# Side chains at the interface of a minibinder and a histidine phosphatase

The target was a histidine phosphatase family protein from Bacillota, or possibly one domain of it.

Target sequence: MNIYLLRHGQTDMNRYGIFNSYTDIELNDSGRKQAELLGKRMMNYNIDIIYSSDLGRVAETSEIINAYTDTEIIFKEELREINMGAWETLSVEQRYINDEAYASEWHKHLEDLPYPNGECGRDVSRRAMRVIDEIKKKQYENVAIVTSGGTIKILLCEILGLEQYKRFNMQIDNCSISIVSYDIQNNKQIVKCINDTGHLENLIQQYGI

Starting binder sequence: DAESNRRFLESMARKFAEGSQKIVAEYGPKDPKEMERALRDLLKLYLVLFENFLMRVFGPQFRGIFDFF

A model of the two together, with the target as the first chain:
């Protein structure tokens, strides 16, 4: 079984470097173009089903992809982006303004500290891995999971046996492809690819990520 | 407190000005119509950020205060 981890298309919060989780904003024009190119790429993988976050930007990405894959979409709240709590939409500078001591400690990335009034990486891993475990019980060959950048990094840390604070050492671009292969019979897993953007090459040159 | 809120708003205003300047530099000489659209979209984005600030500081009654469009 192959699981294709797909990040939603660009929003203006991504474009302008604003960190968001539950603050839902639609795809921008570049994000819709990314999702179209991703959908065309995903035709090559014979996708049996799509599991998607229910956040609007992710659902929109999933619908655009599914114009090409033509399969069922199952929405899961468990696939939502990490809850950033009190830091929702705040810049790093604004985090320090509100709580310098906690922001300093959190940004060391030396332990899995929660966002204040939000989640830590382990909280997301527990809920997102329930979706993976559900999928592994099915008879699918190729599954797409459409979600957010933080959730993809967290899943990859869990699969690789890394501490969750190591997720900040990964880059996962909008509409990138990461691939995990599961040998269900032997309970083995292989990360085959992280952050493949080959289908976006011309768009990256023109608009950036 | 009032000092932290002032610094927060100053940070937001500075970032809005920086984003606006980038849009003007990118589109202004070549495509004034796209510049206008991009500035409008940036403004809508910053109204979301300001609404979040108002809700955090003054309470949830400010939800939707900028939904008049």
């Amino acid at each position: 079984m192959n699981i294709y981890l797909l990040r939603h298309g660009q929003t203006d919060m991504n474009r302008y470097g604003i960190f968001n989780s539950y603050t839902d904003i639609e795809l921008n024009d570049s994000g819709r173009k990314q999702a179209e190119l991703l959908g065309k790429r995903m035709m090559n993988y014979n996708i049996d089903i799509i599991y998607s976050s229910d956040l609007g930007r992710v659902a929109e990405t999933s619908e655009i992809i599914n114009a090409y894959t033509d399969t069922e979409i199952i929405f899961k709240e468990e696939l939502r982006e990490i809850n950033m709590g009190a830091w929702e939409t705040l810049s790093v500078e604004q985090r320090y303004i509100n709580d310098e001591a906690y922001a300093s400690e959190w940004h060391k990335h030396l332990e899995d500290l929660p966002y204040p009034n939000g989640e830590c990486g382990r909280d997301v891993s527990r809920r997102a891995m329930r979706v993976i475990d559900e999928i592994k019980k099915k008879q699918y060959e190729n599954v797409a999971i459409v979600t957010s950048g933080g959730t993809i990094k967290i899943l990859l840390c869990e699969i690789l046996g890394l501490e969750q604070y190591k997720r900040f050492n990964m880059q996962i671009d909008n509409c990138s492809i990461s691939i995990v292969s599961y040998d269900i019979q032997n309970n083995k897993q292989i990360v085959k690819c992280i952050n493949d953007t080959g289908h976006l090459e011309n768009l990256i040159q023109q608009y950036g990520i | 407190d009032a000092e932290s809120n002032r610094r927060f708003l100053e940070s937001m205003a500075r970032k809005f000005a920086e984003g606006s300047q980038k849009i003007v530099a990118e589109y202004g000489p070549k495509d004034p119509k796209e510049m206008e659209r991009a500035l409008r979209d940036l403004l809508k984005l910053y109204l979301v950020l300001f609404e979040n600030f108002l809700m955090r500081v003054f309470g949830p009654q400010f939800r939707g205060i900028f939904d008049f469009f």

Every structure and ranking here was predicted by computation; none was measured.

## The helices facing target residues 86–98 and Y16

The first mutant, R56N in the binder's second helix, ranked level with the starting design. Arginine had only grazed target L90 and N98, and asparagine only grazed target A86, so there was probably little to lose or gain. The starting design remained the parent sequence, the best so far and the basis for the next change.

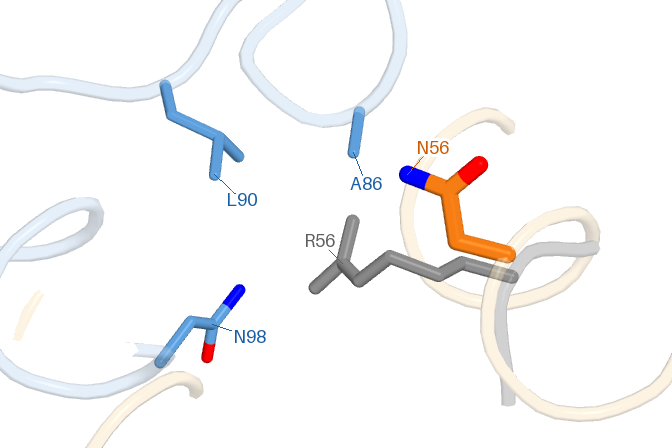
R56N, with the old side chain in gray, the new one in orange, and target A86, L90 and N98 in blue. Here and below, any dashes link polar atoms that lie close in one sampled model; some don't hold up in repeat predictions, and the text doesn't count them.

S4R, in the first helix, was predicted to stabilize the complex. Serine had scarcely reached target I97, whereas arginine lay against it, and binder S11 gained a hydrogen bond to target Q94. Arginine's charged tip sits on a hydrocarbon stem, which may have suited the nonpolar isoleucine. The change entered the parent sequence.

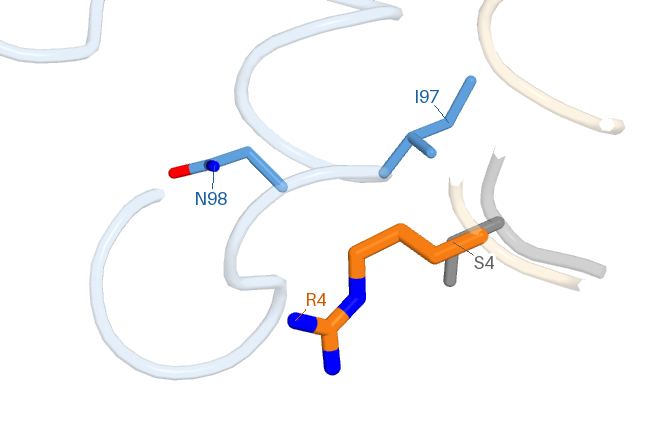
S4R beside target I97 and N98.

Two turns along the same helix, S11Y ranked lower and was dropped. Serine had hydrogen-bonded to target E93 and Q94. Tyrosine bonded to target S91 instead and rested against all three, while binder V48 gained contact with target M13. The added bulk apparently did not repay the loss of serine's polar contacts.

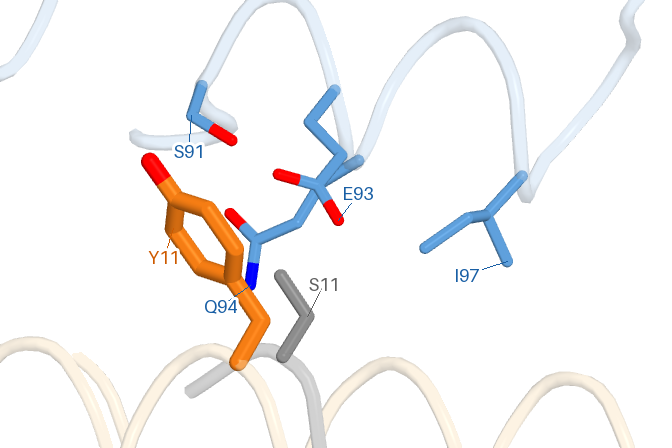
S11Y among target S91, E93, Q94 and I97.

I23F, late in the first helix, left the ranking about the same and was not kept. Both side chains merely brushed target Y16. Elsewhere, binder K15 gained hydrogen bonds to the backbone of target Y16 and G17, but binder K22 approached the similarly charged target R15, and binder S11 lost its bond to target Q94. These effects may have cancelled.

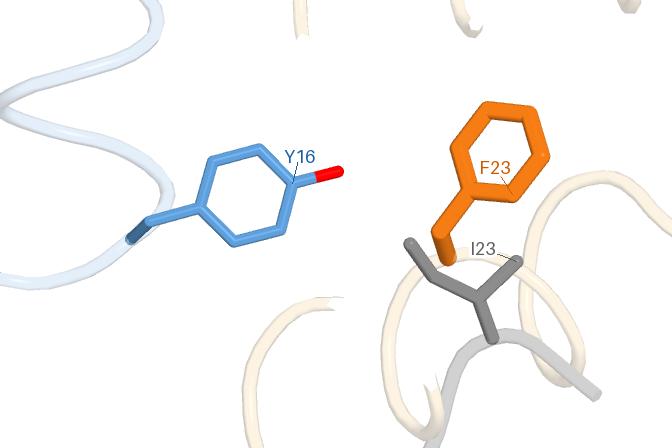
I23F near target Y16.

F8R, in the first helix, was predicted to destabilize the complex severely and was discarded. Phenylalanine had nestled against target L90 and Q94, and a charged group was probably a poor substitute beside the leucine. The mutant could not be placed reliably on the target, so its contacts were unknown.

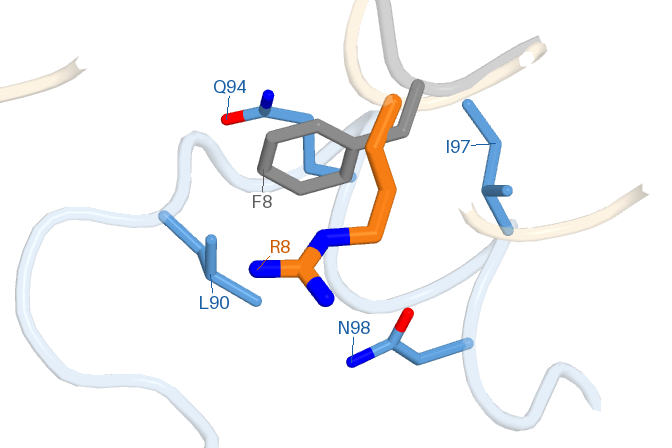
F8R with target L90, Q94, I97 and N98.

## Around target residues 12–18 and the T89 loop

With Y27D, at the end of the first helix, the ranking hardly moved and the parent sequence stood. Tyrosine had only skimmed target R15, and aspartate found no lasting partner, although binder V48 gained contact with target M13. Position 27 seemed to contribute little in this pose.

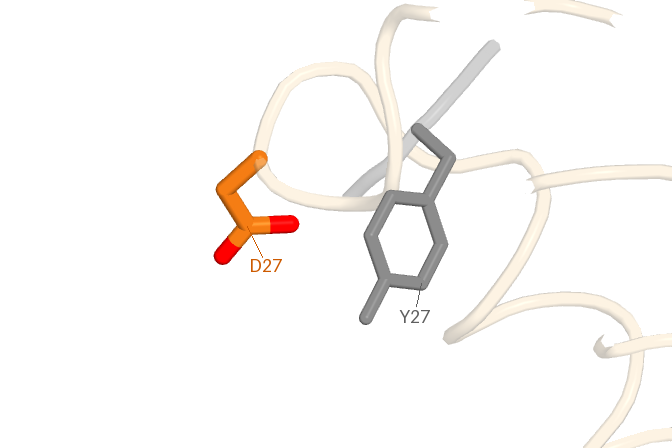
Y27D, with the old binder laid onto the new pose and no target residue close enough to draw.

L45G, in the middle of the second helix, ranked far lower and was set aside. Leucine had touched target D12, M13, Y16 and I18, while the mutant had no dependable pose. Glycine removes the side chain entirely and also makes a helix more flexible, so lost packing, a looser helix or both could have been responsible.

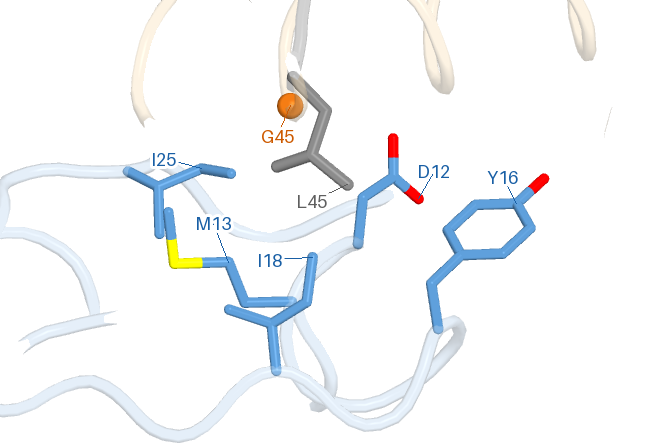
L45G laid onto the earlier design's pose, with target D12, M13, Y16, I18 and I25.

The prediction for R56P was a less stable complex, and the change was not kept. In this parent sequence, arginine hydrogen-bonded to the backbone of target A86. Proline made no persistent contact, though binder F8 reached target I97 and binder Y27 bonded to target R15. Since asparagine had been tolerated here, proline's tendency to disrupt helices was a likelier cause than the loss of arginine alone.

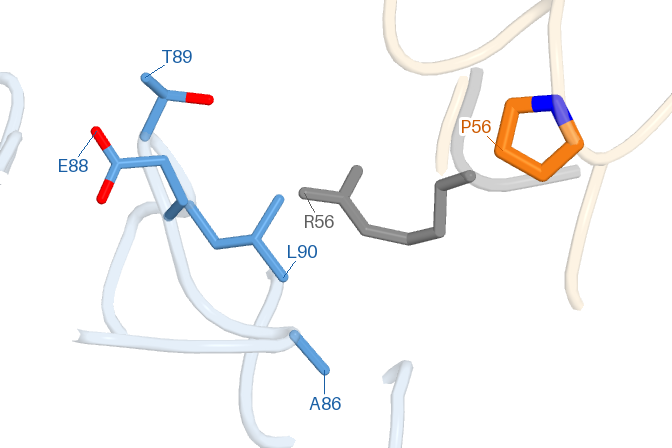
R56P near target A86, E88, T89 and L90.

The next mutant combined R4G in the first helix with D41K and L49Y in the second, and it ranked far lower. In the parent sequence, R4 had lain against target I97, D41 near the like-charged target D12, and L49 against target I18 and T89. No trustworthy pose emerged to explain the result, and no single change could be blamed. All three were dropped.

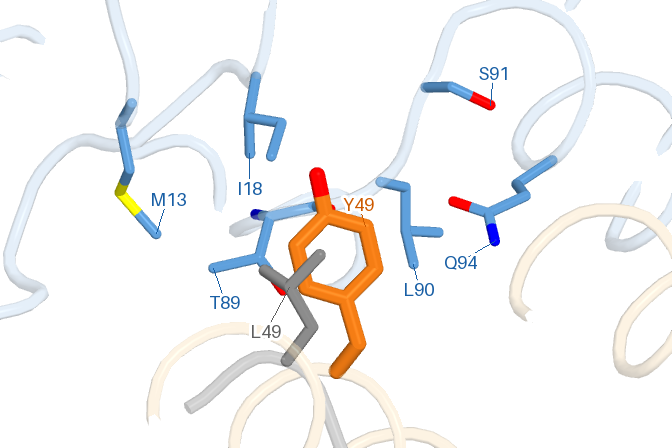
L49Y with target M13, I18, T89, L90, S91 and Q94.

D41R alone was predicted to leave stability essentially unchanged. It replaced the close approach of two negative charges, binder D41 and target D12, with a salt bridge. Such a pair can gain little when both charges must give up favorable interactions with water, which may have been the case here. The parent sequence kept D41.

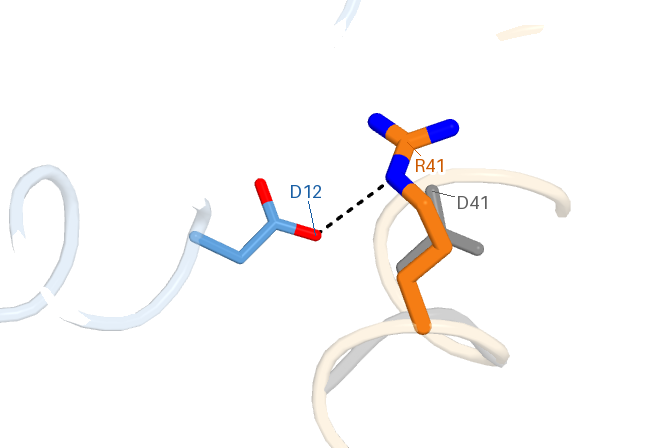
D41R opposite target D12.

L49Q was predicted to stabilize the complex greatly and was carried forward. Leucine had rested on target I18 and T89. Glutamine hydrogen-bonded to the backbone of target T89 and to target Q94, while leaning on target L90. An amide can both donate and accept hydrogen bonds, which probably suited this partly polar site.

The binder also shifted on the target. Its F8 reached target N98, its Y27 bonded to target D12, and its S11 traded a hydrogen bond with target Q94 for simple packing. Binder D41 and L45 both left target D12. The benefit may therefore have come partly from the new arrangement as a whole.

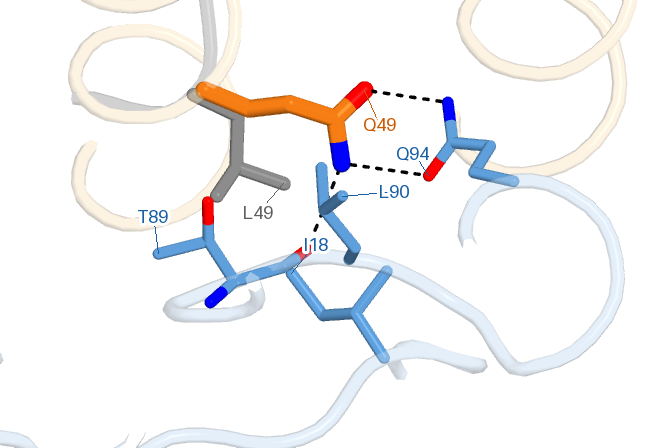
L49Q with target I18, T89, L90 and Q94, the old binder laid onto the new pose.

Together, K15E and G19Y in the first helix and L45A in the second ranked higher, and all three entered the parent sequence. Lysine had made only glancing contact with target Y16, G17, S91 and E93. Glutamate hydrogen-bonded to target S91 and Q94, despite the nearby negative charge of target E93. Glycine had hardly reached target R15, whereas tyrosine covered target Y16 and I18. Leucine had contacted those same two residues along with target N20, T23 and I25, while alanine sat against target T89 and bonded to it through its own backbone.

Elsewhere, binder E26 bonded to target Y16, binder V48 moved from target T89 to E88, and binder Y46 lost contact with target I18. Binder Y19 may have taken over the surface that L45 vacated, but none of these changes was tested alone.

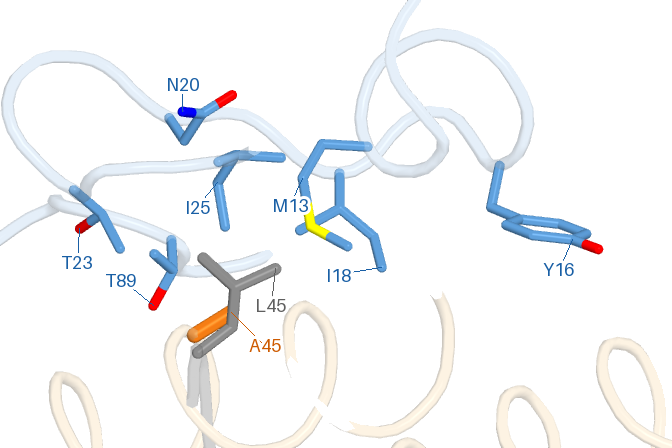
L45A with target M13, Y16, I18, N20, T23, I25 and T89.

## Target residues 23–32 and the Y16 and L90 patches

R37N, V48R and Q49N, all in the second helix, together made little difference to the ranking and were not adopted. N37 had no stable partner, giving up arginine's salt bridge to target D12 and contacts with target E26 and N28, but also escaping the positive charge of target R32. R48 kept valine's contact with target E88 and added target T89. Like glutamine, N49 hydrogen-bonded to target T89 and Q94, although it no longer lay against target L90. Those retained bonds may have steadied the complex, but opposing effects could also have been hidden in the combination.

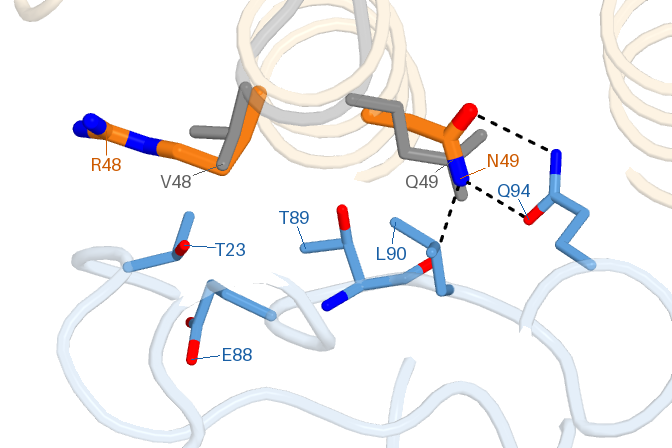
Q49N and V48R with target T23, E88, T89, L90 and Q94.

Y19L ranked alongside the parent sequence, which kept its tyrosine. Leucine covered target Y16 and I18 just as tyrosine had, and binder V48 added contact with target T89. Nonpolar bulk seemed sufficient at this first-helix position, with no clear need for an aromatic ring.

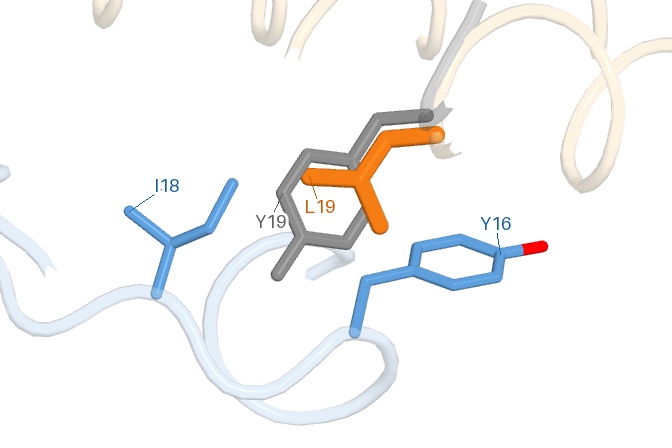
Y19L against target Y16 and I18.

Shortening a side chain early in the second helix, E34D, was neutral in the prediction and was not retained. Glutamate had formed a salt bridge with target R32 and a hydrogen bond to the backbone of target D29. Aspartate lost both and stayed near the negative charge of D29, while binder L42 gained contact with target M13. The contacts did not clearly explain why these losses cost so little.

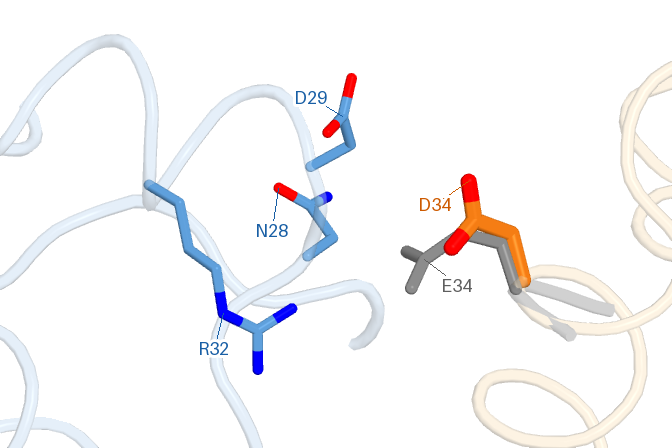
E34D near target N28, D29 and R32.

D41Y was predicted to destabilize the complex, so aspartate stayed. In the shifted pose, D41 touched target I25 and bonded to the backbone of target E26, close to that residue's negative charge. Tyrosine contacted both residues and also bonded to E26, without the repulsion. However, binder Y27 lost its hydrogen bond and packing with target D12, and binder K22 lost contact with target Y16. The large ring may have fitted locally at the expense of the first helix.

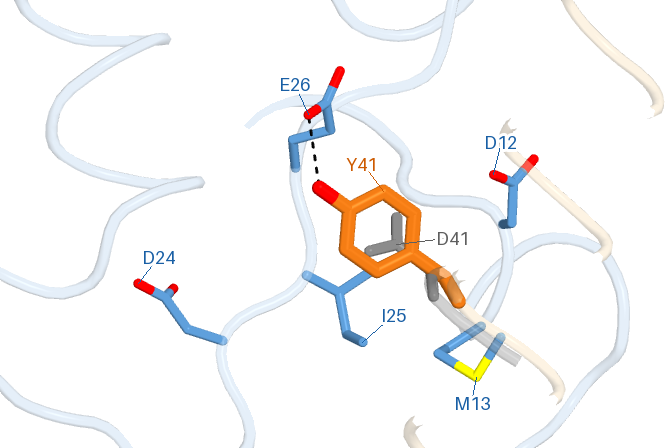
D41Y with target D12, M13, D24, I25 and E26.

F8L ranked lower and was not carried forward. Phenylalanine had spanned target L90, Q94 and N98, whereas leucine touched target Q94 and I97. Binder S11 and Y19 gained hydrogen bonds, but binder E26 lost its bond to target Y16 and binder E15 its packing against target Q94. Taken with F8R, this suggested that the site favored the ring's breadth as well as its nonpolar character.

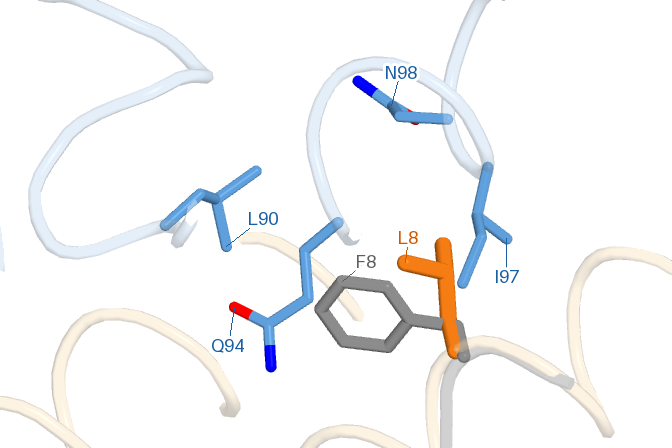
F8L with target L90, Q94, I97 and N98.

## The whole interface

The best design carried S4R, K15E, G19Y, L45A and L49Q. It ranked far higher than the start, and its interface was predicted with confidence.

Final binder sequence: DAERNRRFLESMAREFAEYSQKIVAEYGPKDPKEMERALRDLLKAYLVQFENFLMRVFGPQFRGIFDFF

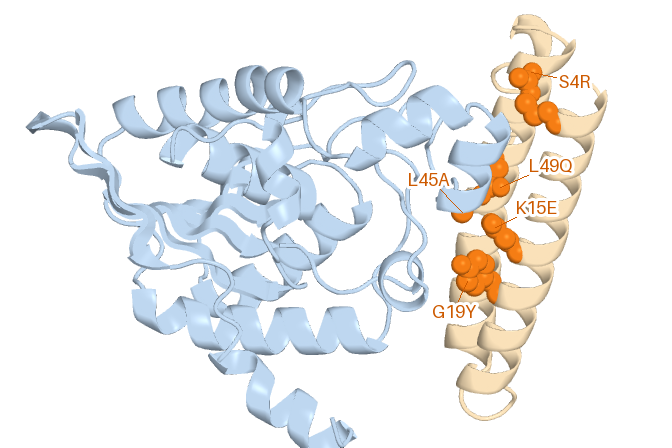
The final complex, with the target in pale blue, the binder in pale orange and the side chains that differ from the start as orange spheres.

The predictions favored a binder that met target residues 89–98 with an aromatic ring at position 8 and an amide at position 49, the latter bonding to the target's T89 backbone and Q94. Nearby, they preferred a long side chain at binder position 4 to reach target I97, and a small polar one at position 11. They also favored, as a set, a hydrogen-bonding glutamate at binder position 15, alanine at 45, and tyrosine or leucine at 19 over target Y16 and I18.

The predictions argued against arginine or leucine at binder position 8, tyrosine at 11 or 41, and helix-weakening glycine at 45 or proline at 56. Mutants that made or broke salt bridges to target D12 or R32 ranked about the same, so charge pairing there appeared less important than preserving the helices and fitting the surface around target L90 and Q94.